# Nanobody substitutions at the interface with YafQ

The target is the mRNA interferase YafQ from Chlamydiota.

Target sequence, possibly a single domain: MLKPKNTKQFKKDLKKYEHNKLILKELYLVIAYLLNEQVLPNQYRDHALLGNWQGRRECHIKNDTLLIYKLLPEERAIRFERIGSHSEVLNM

Starting nanobody, numbered sequentially along the chain: QLQLVESGGGLVQAGGSLRLSCTASGSTDFMGWFRQGPGKEREFVAYIDVRDGSTYYADSVKGRFTISRDNAKNTLYLQMNSLKSEDTAVYYCAATYIRSDISAVWGKGTRVTVSS

Co-folded model of the target and the binder:
């Protein structure tokens, strides 16, 4: 099981969803798959990012809500970096 | 530090029932069960949102398994009915905090063997 790590920006992003039961339900399921190193179901559209985000992965939690994360295999860890809409997390 | 202790595993005949328990040493936001069958990867079984009692099940166990929680005892239950040989696995209790960050803890597991 991978060790979860959280960036400061991820903690700020996550607070916006603390009362959103639908997003938190899907997030919990995605985290369960990722921590157990399981392939995410196709509905989450998990894939590698390129360019400025090279080395990160993105999956679709629900609707326009994305989770950005990085696998850290040498540390047996996963770093959660962003959660939010496309414009919030990718449009910089 | 939060600790999870599972119990209730054992040997049972196909078609039988078994109830798993998981006691948490503190508060959690979400609790659930995962399982790992022989030669298989660990898979999701069920979880409960501790805050409002909402439950969620994997399709493979829907209608046969029921997750519940006794808040006074900080104990999670998995009632497993109509057991099949493919339910043979080590069952892991898990708890997740989604407050200001993501934290997760896992139990050591309890073995369930379903004989045909």
């Amino acid at each position: 099981m991978l060790k979860p790590k959280n960036t400061k920006q991820f903690k700020k992003d996550l607070k916006k969803y603390e009362h959103n039961k639908l997003i938190l339900k899907e997030l919990y399921l995605v985290i369960a798959y990722l921590l157990n190193e399981q392939v995410l179901p196709n509905q989450y559209r998990d894939h590698a990012l390129l360019g400025n985000w090279q080395g990160r992965r993105e999956c679709h939690i629900k609707n326009d809500t994305l989770l950005i994360y990085k696998l850290l295999p040498e540390e047996r860890a996963i770093r959660f970096e962003r959660i939010g809409s496309h414009s919030e997390v990718l449009n910089m | 530090q939060l600790q999870l202790v599972e119990s209730g595993g054992g040997l049972v005949q196909a078609g039988g029932s078994l109830r798993l328990s998981c006691t948490a040493s503190g508060s959690t936001d979400f609790m659930g069960w995962f399982r790992q069958g022989p030669g298989k990867e660990r898979e999701f079984v069920a979880y409960i949102d501790v805050r409002d009692g909402s439950t969620y099940y994997a399709d493979s166990v829907k209608g046969r398994f029921t997750i519940s929680r006794d808040n006074a005892k900080n104990t999670l239950y998995l009632q497993m009915n109509s057991l099949k040989s493919e339910d043979t696995a080590v069952y892991y209790c898990a708890a997740t905090y989604i407050r200001s960050d993501i934290s997760a803890v896992w139990g050591k597991g309890t073995r369930v063997t379903v004989s045909s």

All structures, and all effects on binding, are computed rather than measured.

## The surface around target Y28

The first mutant changes D to E at position 29 and T to V at position 96 of the starting binder. D29 has no stable target contact, and T96 rests against target Y28. Compared with the starting design, the pair produces tighter predicted binding and becomes the template for further substitutions. Binder E29 remains free, V96 keeps the tyrosine contact, and I102 now packs against target N6. Valine may suit the aromatic ring better than polar threonine, but neither substitution is tested alone.

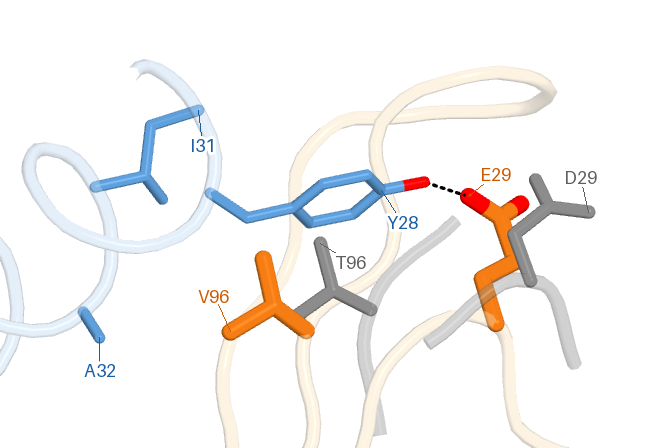
T to V at position 96 and D to E at position 29, with target Y28, I31 and A32; old side chains are gray, new ones orange and target residues blue. In every panel, a dashed line is a polar contact in that particular model; the text follows the consensus of the predictions, so the two can differ.

F to E at position 30 replaces a ring that lies against target Y28. Predicted affinity improves over the template, and the substitution is kept. E30 holds the same contact, while binder F34 gains target Y28 and L29, Y56 gains target L22, and I102 loses its packing against target N6. Glutamate may offer its aliphatic stem to the tyrosine while its charge favors the lysine-bearing helix.

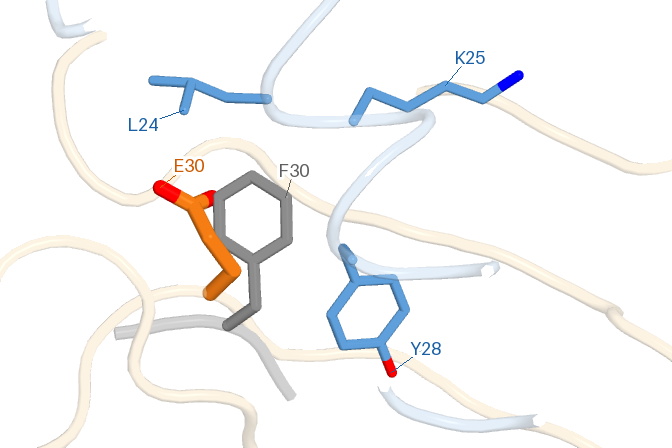
F to E at position 30, with target L24, K25 and Y28.

The next mutant combines G to R at position 32 with Y to W at position 47. The G32 backbone hydrogen-bonds to target Y28, and Y47 contacts target K25 and Y28. The modelled complex is far looser than with the template, which is retained. The binder shifts: R32 reaches target M1, A32 and N36, W47 meets target L29 and A32, and F34 leaves target Y28, L29 and A32. The added bulk probably displaces the binder from its seat.

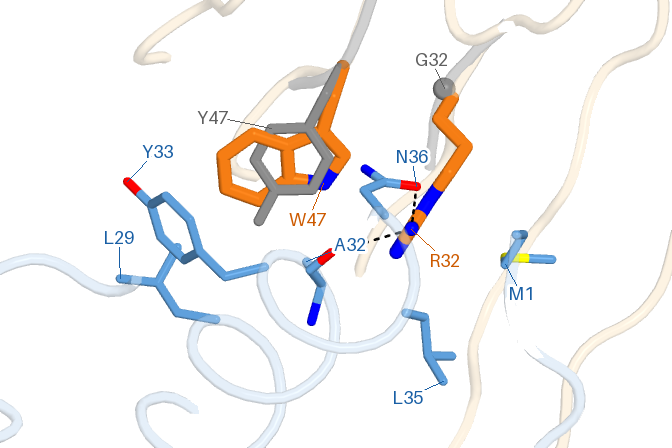
G to R at position 32 and Y to W at position 47, with the old binder overlaid on the new pose near target M1, L29, A32 and N36.

Y to D at position 47 removes the same tyrosine, while A to W at position 104 enlarges a residue touching target L35. With both made, recognition is predicted to deteriorate sharply, and neither is kept. The mutant cannot be placed reliably, so its contacts are unknown. Lost aromatic packing and crowding by tryptophan are both plausible causes.

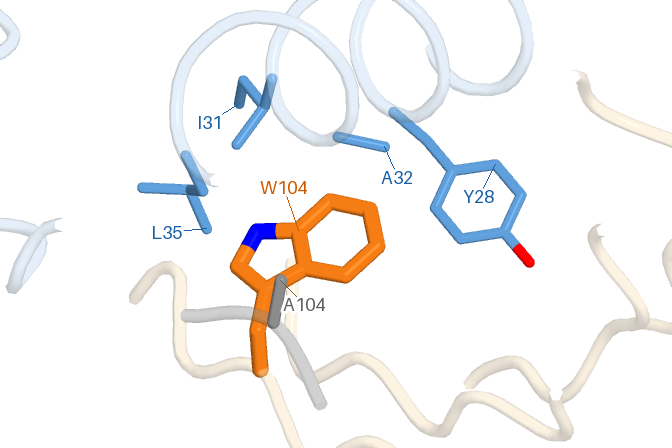
A to W at position 104, with target Y28, I31, A32 and L35.

T to S at position 28 alters a binder residue with no lasting contact, and E to M at position 30 alters one lying against target Y28. Together they produce far looser predicted binding, so the template stands. S28 stays free and M30 still meets the tyrosine, but hydrogen bonds from binder S54 to target K21 and binder A94 to target Y28 disappear, as does the contact of binder Y56 with target L22. This fits a preference for glutamate over a hydrophobic residue at position 30, although S28 may contribute.

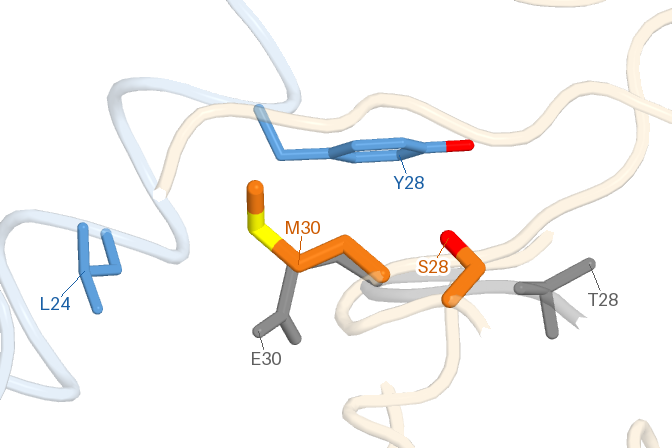
E to M at position 30 and T to S at position 28, with target L24 and Y28.

## The hydrophobic patch at target F10 and F80

D to S at position 101 accompanies I to V at position 102. Binder D101 forms a salt bridge with target K11, and I102 contacts target F10, I31 and F80. Predicted affinity shows little departure from the template, which stays. V102 keeps those contacts, while the salt bridge disappears and binder I98 leaves target Y28. The charge pair therefore appears dispensable.

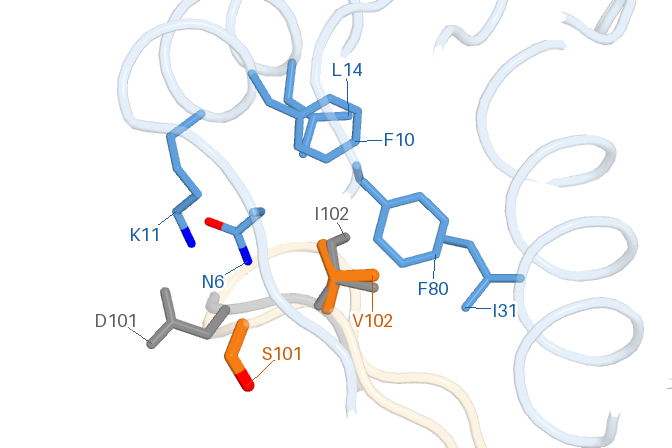
I to V at position 102 and D to S at position 101, with target F10, K11, I31 and F80.

Another mutant pairs R to W at position 99 with I to F at position 102. R99 only grazes target E18 and L24, and I102 occupies the hydrophobic patch. The complex is predicted to be far tighter, and this mutant becomes the template. W99 settles against target E18 and L24, and F102 spans target N6, F10, K11, L14 and F80. The rings probably bury enough nonpolar surface to outweigh the loss of the binder's D101 salt bridge and of its I98 contact with target L14.

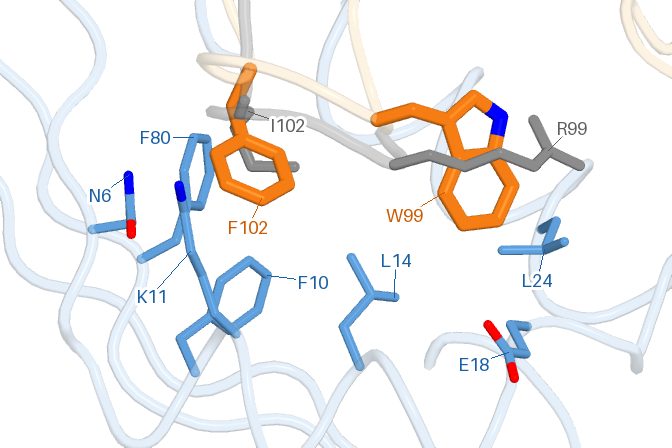
I to F at position 102 and R to W at position 99, with target F10, L14, E18, L24 and F80.

S to K at position 103 and V to I at position 105 affect marginal contacts: S103 brushes target P4 and L35, and V105 brushes target M1. Should both be made, recognition is expected to deteriorate greatly, so they are dropped. K103 remains marginal and I105 has no stable partner. Binder F102 trades target K11 and L14 for I31, and binder R42 loses its backbone hydrogen bond to target Y33, suggesting that the loop is reseated less favorably.

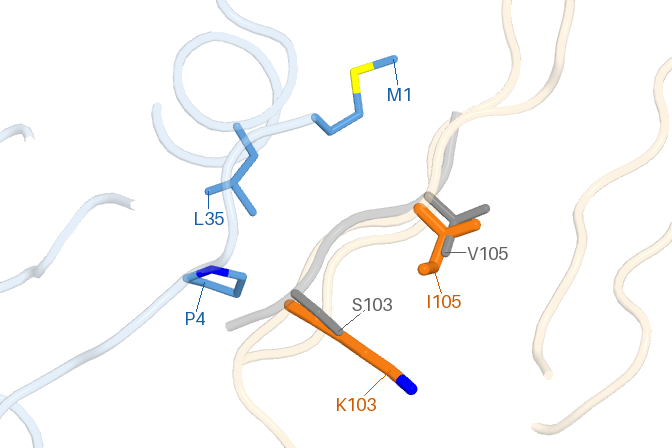
S to K at position 103 and V to I at position 105, with target M1, P4 and L35.

F to W at position 102 enlarges the ring that meets target N6, F10, K11, L14 and F80. It produces looser predicted binding than the template and is not kept. W102 adds target L27 and I31 but loses K11. The larger ring probably fits the patch less well despite its wider reach.

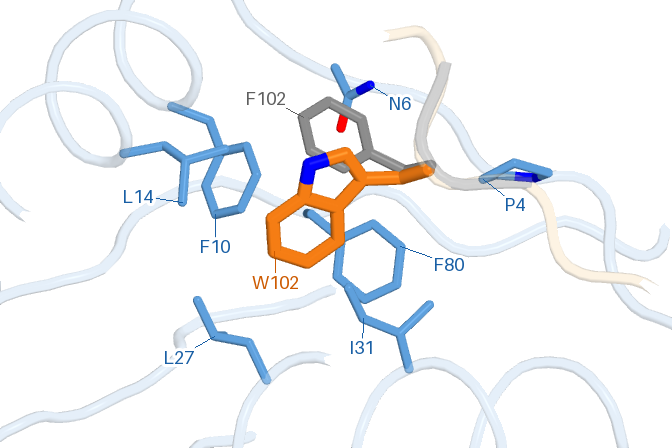
F to W at position 102, with target F10, L14, L27, I31 and F80.

R to K at position 51 comes with F to P at position 102. R51 hydrogen-bonds to the backbone of target E18, and F102 covers the patch. Predicted affinity declines steeply from the template, which is retained. K51 loses the bond, and P102 reaches only target N6 and F80, although the binder's D101 salt bridge returns. Proline probably leaves the patch underfilled and may constrain the loop.

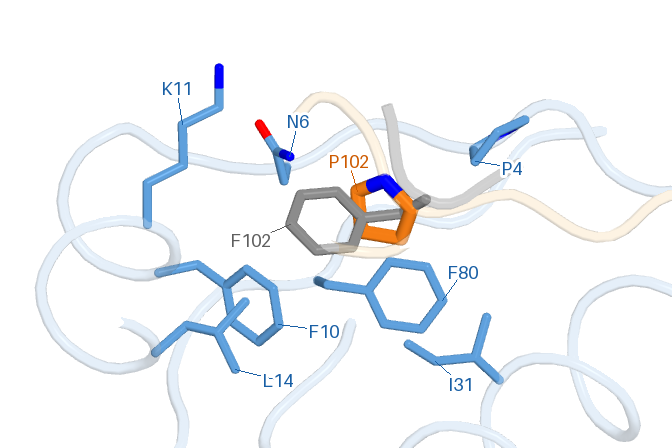
F to P at position 102, with target N6, F10, L14 and F80.

The same two contact points are next changed by R to K at position 51 and F to I at position 102. The modelled complex is again far looser than with the template, and the pair is discarded. K51 only skims target E18, while I102 contacts target P4, N6, F10, I31 and F80 but misses K11 and L14. Because binder W99 is still present, this suggests that phenylalanine matters, though the lost arginine bond may share responsibility.

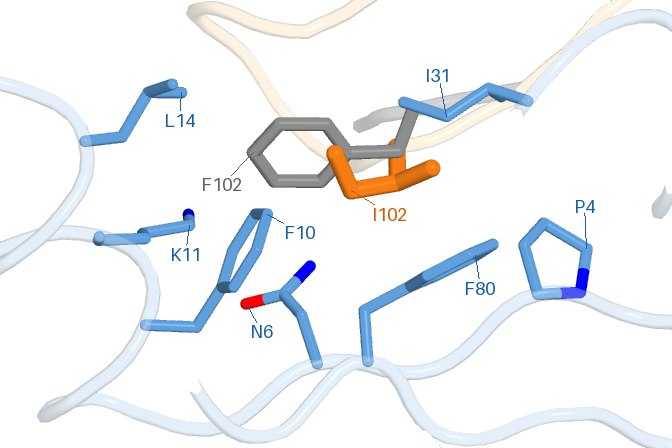
F to I at position 102, with target P4, N6, F10, I31 and F80.

## The central target helix and its flanks

M to V at position 31 shortens a side chain at the fringe of target Y28. Recognition is predicted to continue essentially unaltered, and the template stays. V31 is equally peripheral, which probably explains the tolerance.

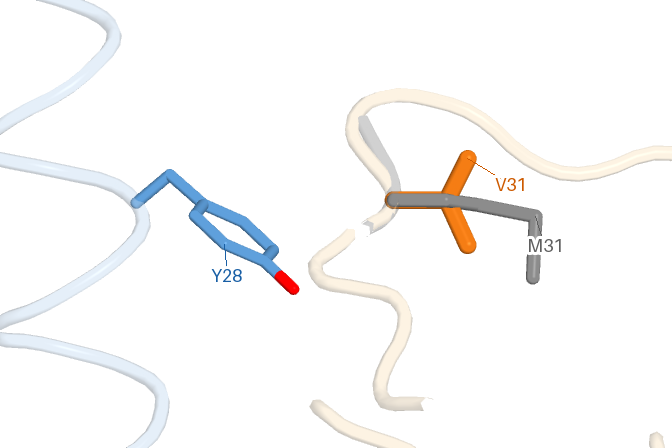
M to V at position 31, with target Y28.

I to L at position 98 reshapes a residue resting on target Y28. It produces roughly equivalent predicted binding and is not adopted. L98 contacts target L27 instead, apparently exchanging one hydrophobic contact for a comparable one.

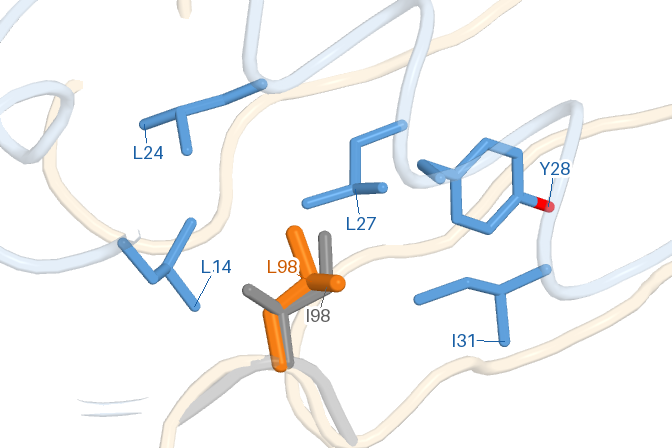
I to L at position 98, with target L14, L27 and Y28.

Y to R at position 47 is combined with S to G at position 103. Y47 lies against target K25 and Y28, whereas S103 only brushes target P4 and L35. Predicted affinity falls far below that of the template, which stands. R47 contacts target K25 and bonds to its backbone, and G103 stays marginal. Target Y28 gains a hydrogen bond from binder E29 but loses the G32 bond and its packing with binder positions 34 and 47. Disrupted packing around this tyrosine is a likely cause, though glycine may also loosen the loop.

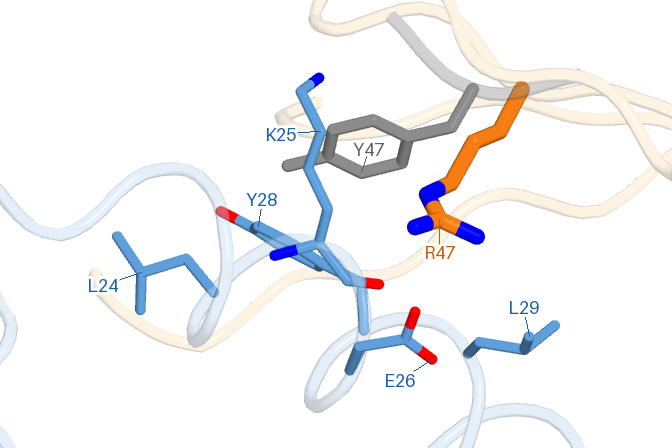
Y to R at position 47, with target K25, Y28 and L29.

W to N at position 99 and F to E at position 102 put polar groups where rings cover target E18 and L24 and the F10 patch. With these substitutions, recognition is expected to deteriorate severely, and neither is carried forward. No dependable bound arrangement emerges. Removing both rings and bringing a charge to a nonpolar surface probably costs the binder its anchor.

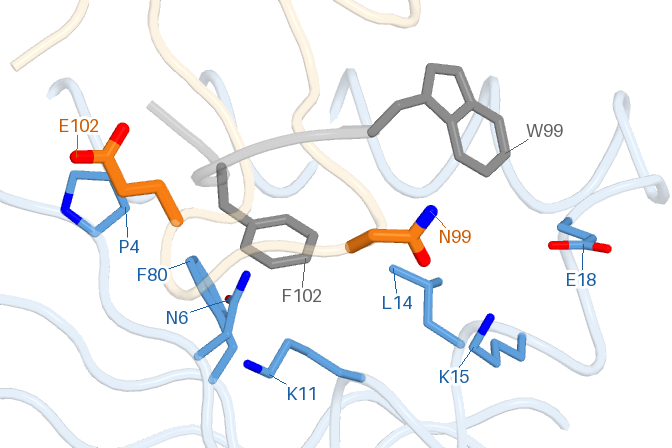
F to E at position 102 and W to N at position 99, with target K11, L14, E18 and F80.

A to S at position 104 adds a hydroxyl to the methyl group touching target L35. The complex is predicted to be looser than with the template, so alanine stays. S104 makes only glancing contact with target M1 and L35, probably because a polar group suits this nonpolar spot poorly.

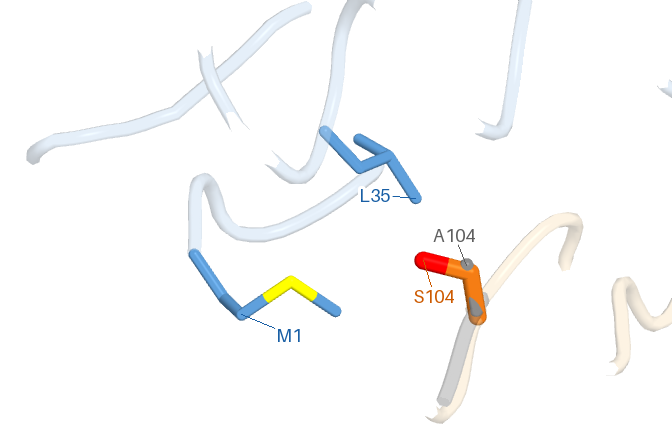
A to S at position 104, with target M1 and L35.

E to F at position 30 and F to P at position 102 alter the contacts with target Y28 and the F10 patch, respectively. They produce far looser predicted binding than the template and are dropped. F30 touches target L24 and Y28, while P102 retains target N6, F10 and F80 but loses K11 and L14. Earlier mutants suggest that both substitutions contribute.

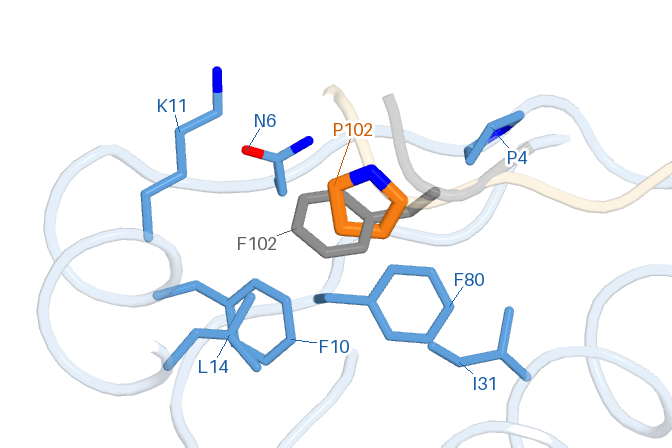
F to P at position 102, with target N6, F10, K11, L14 and F80.

M to R at position 31 accompanies Y to W at position 56. M31 skirts target Y28, and Y56 lies against target L22 and K25. Predicted affinity is about level with the template, which is retained. Both new residues reproduce the old contacts, suggesting that position 31 tolerates charge and position 56 accepts either ring.

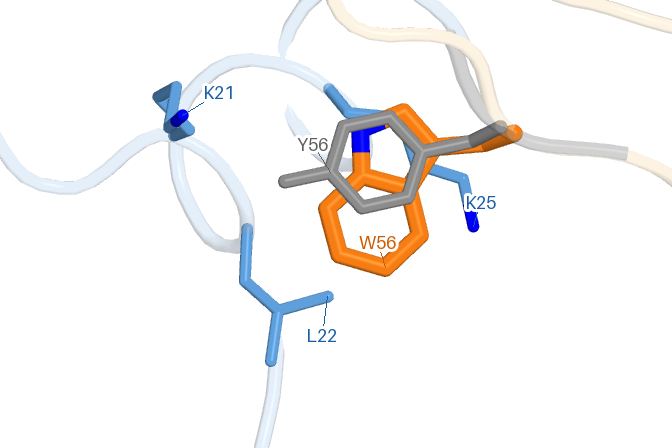
Y to W at position 56, with target K21, L22 and K25.

A to V at position 104 adds nonpolar bulk beside target L35. The modelled complex is looser than with the template, and valine is not kept. V104 reaches target I31 and A32 as well as L35, but binder V96 loses target A32, and the backbone bond of binder R42 moves from target Y33 to Q38. Valine probably crowds a space sized for alanine.

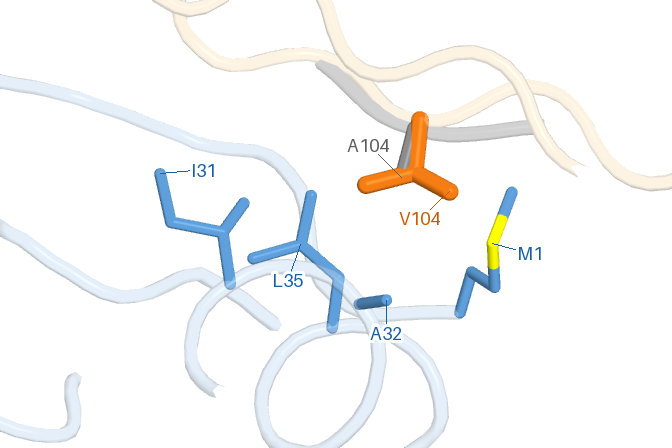
A to V at position 104, with target I31, A32 and L35.

## The interface as a whole

The best design carries D to E at position 29, F to E at position 30, T to V at position 96, R to W at position 99 and I to F at position 102. It is predicted to bind far better than the starting nanobody, and its interface is modelled with confidence.

Final sequence: QLQLVESGGGLVQAGGSLRLSCTASGSTEEMGWFRQGPGKEREFVAYIDVRDGSTYYADSVKGRFTISRDNAKNTLYLQMNSLKSEDTAVYYCAAVYIWSDFSAVWGKGTRVTVSS

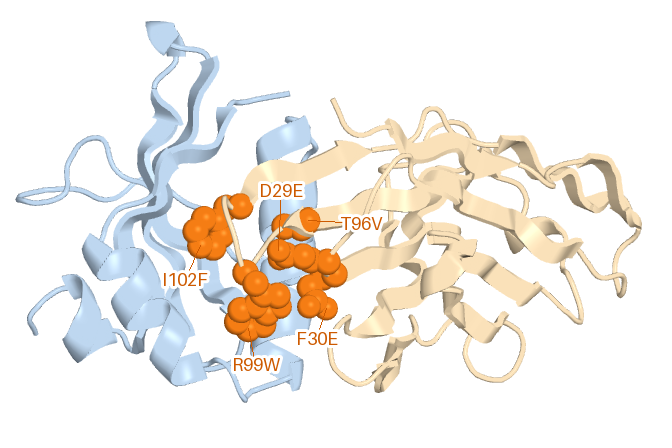
The final complex, with the target pale blue, the binder pale orange and side chains that differ from the start as orange spheres.

The predictions favor a binder that encloses target Y28, using the side chains of E30, F34, Y47, V96 and I98 and backbone hydrogen bonds from G32 and A94. Glutamate is preferred to a hydrophobic residue at position 30. They also favor aromatic anchors in the binder's long loop: F102 on the patch formed by target F10, L14 and F80, together with W99 against target E18 and L24. Binder position 104 is best kept small and nonpolar. Around these, binder R51, D52 and S54 make polar contacts with target E18 or K21, and W106 covers target M1, A32 and N36.

Binder position 31 tolerates varied side chains, position 98 accepts leucine and position 56 accepts tryptophan, while the salt bridge from position 101 appears unnecessary. The predictions disfavor tryptophan at position 102 and serine or valine at position 104. Replacing binder G32, Y47, R51 or S103, or removing the ring at position 102, also appears risky, although that evidence comes only from paired substitutions.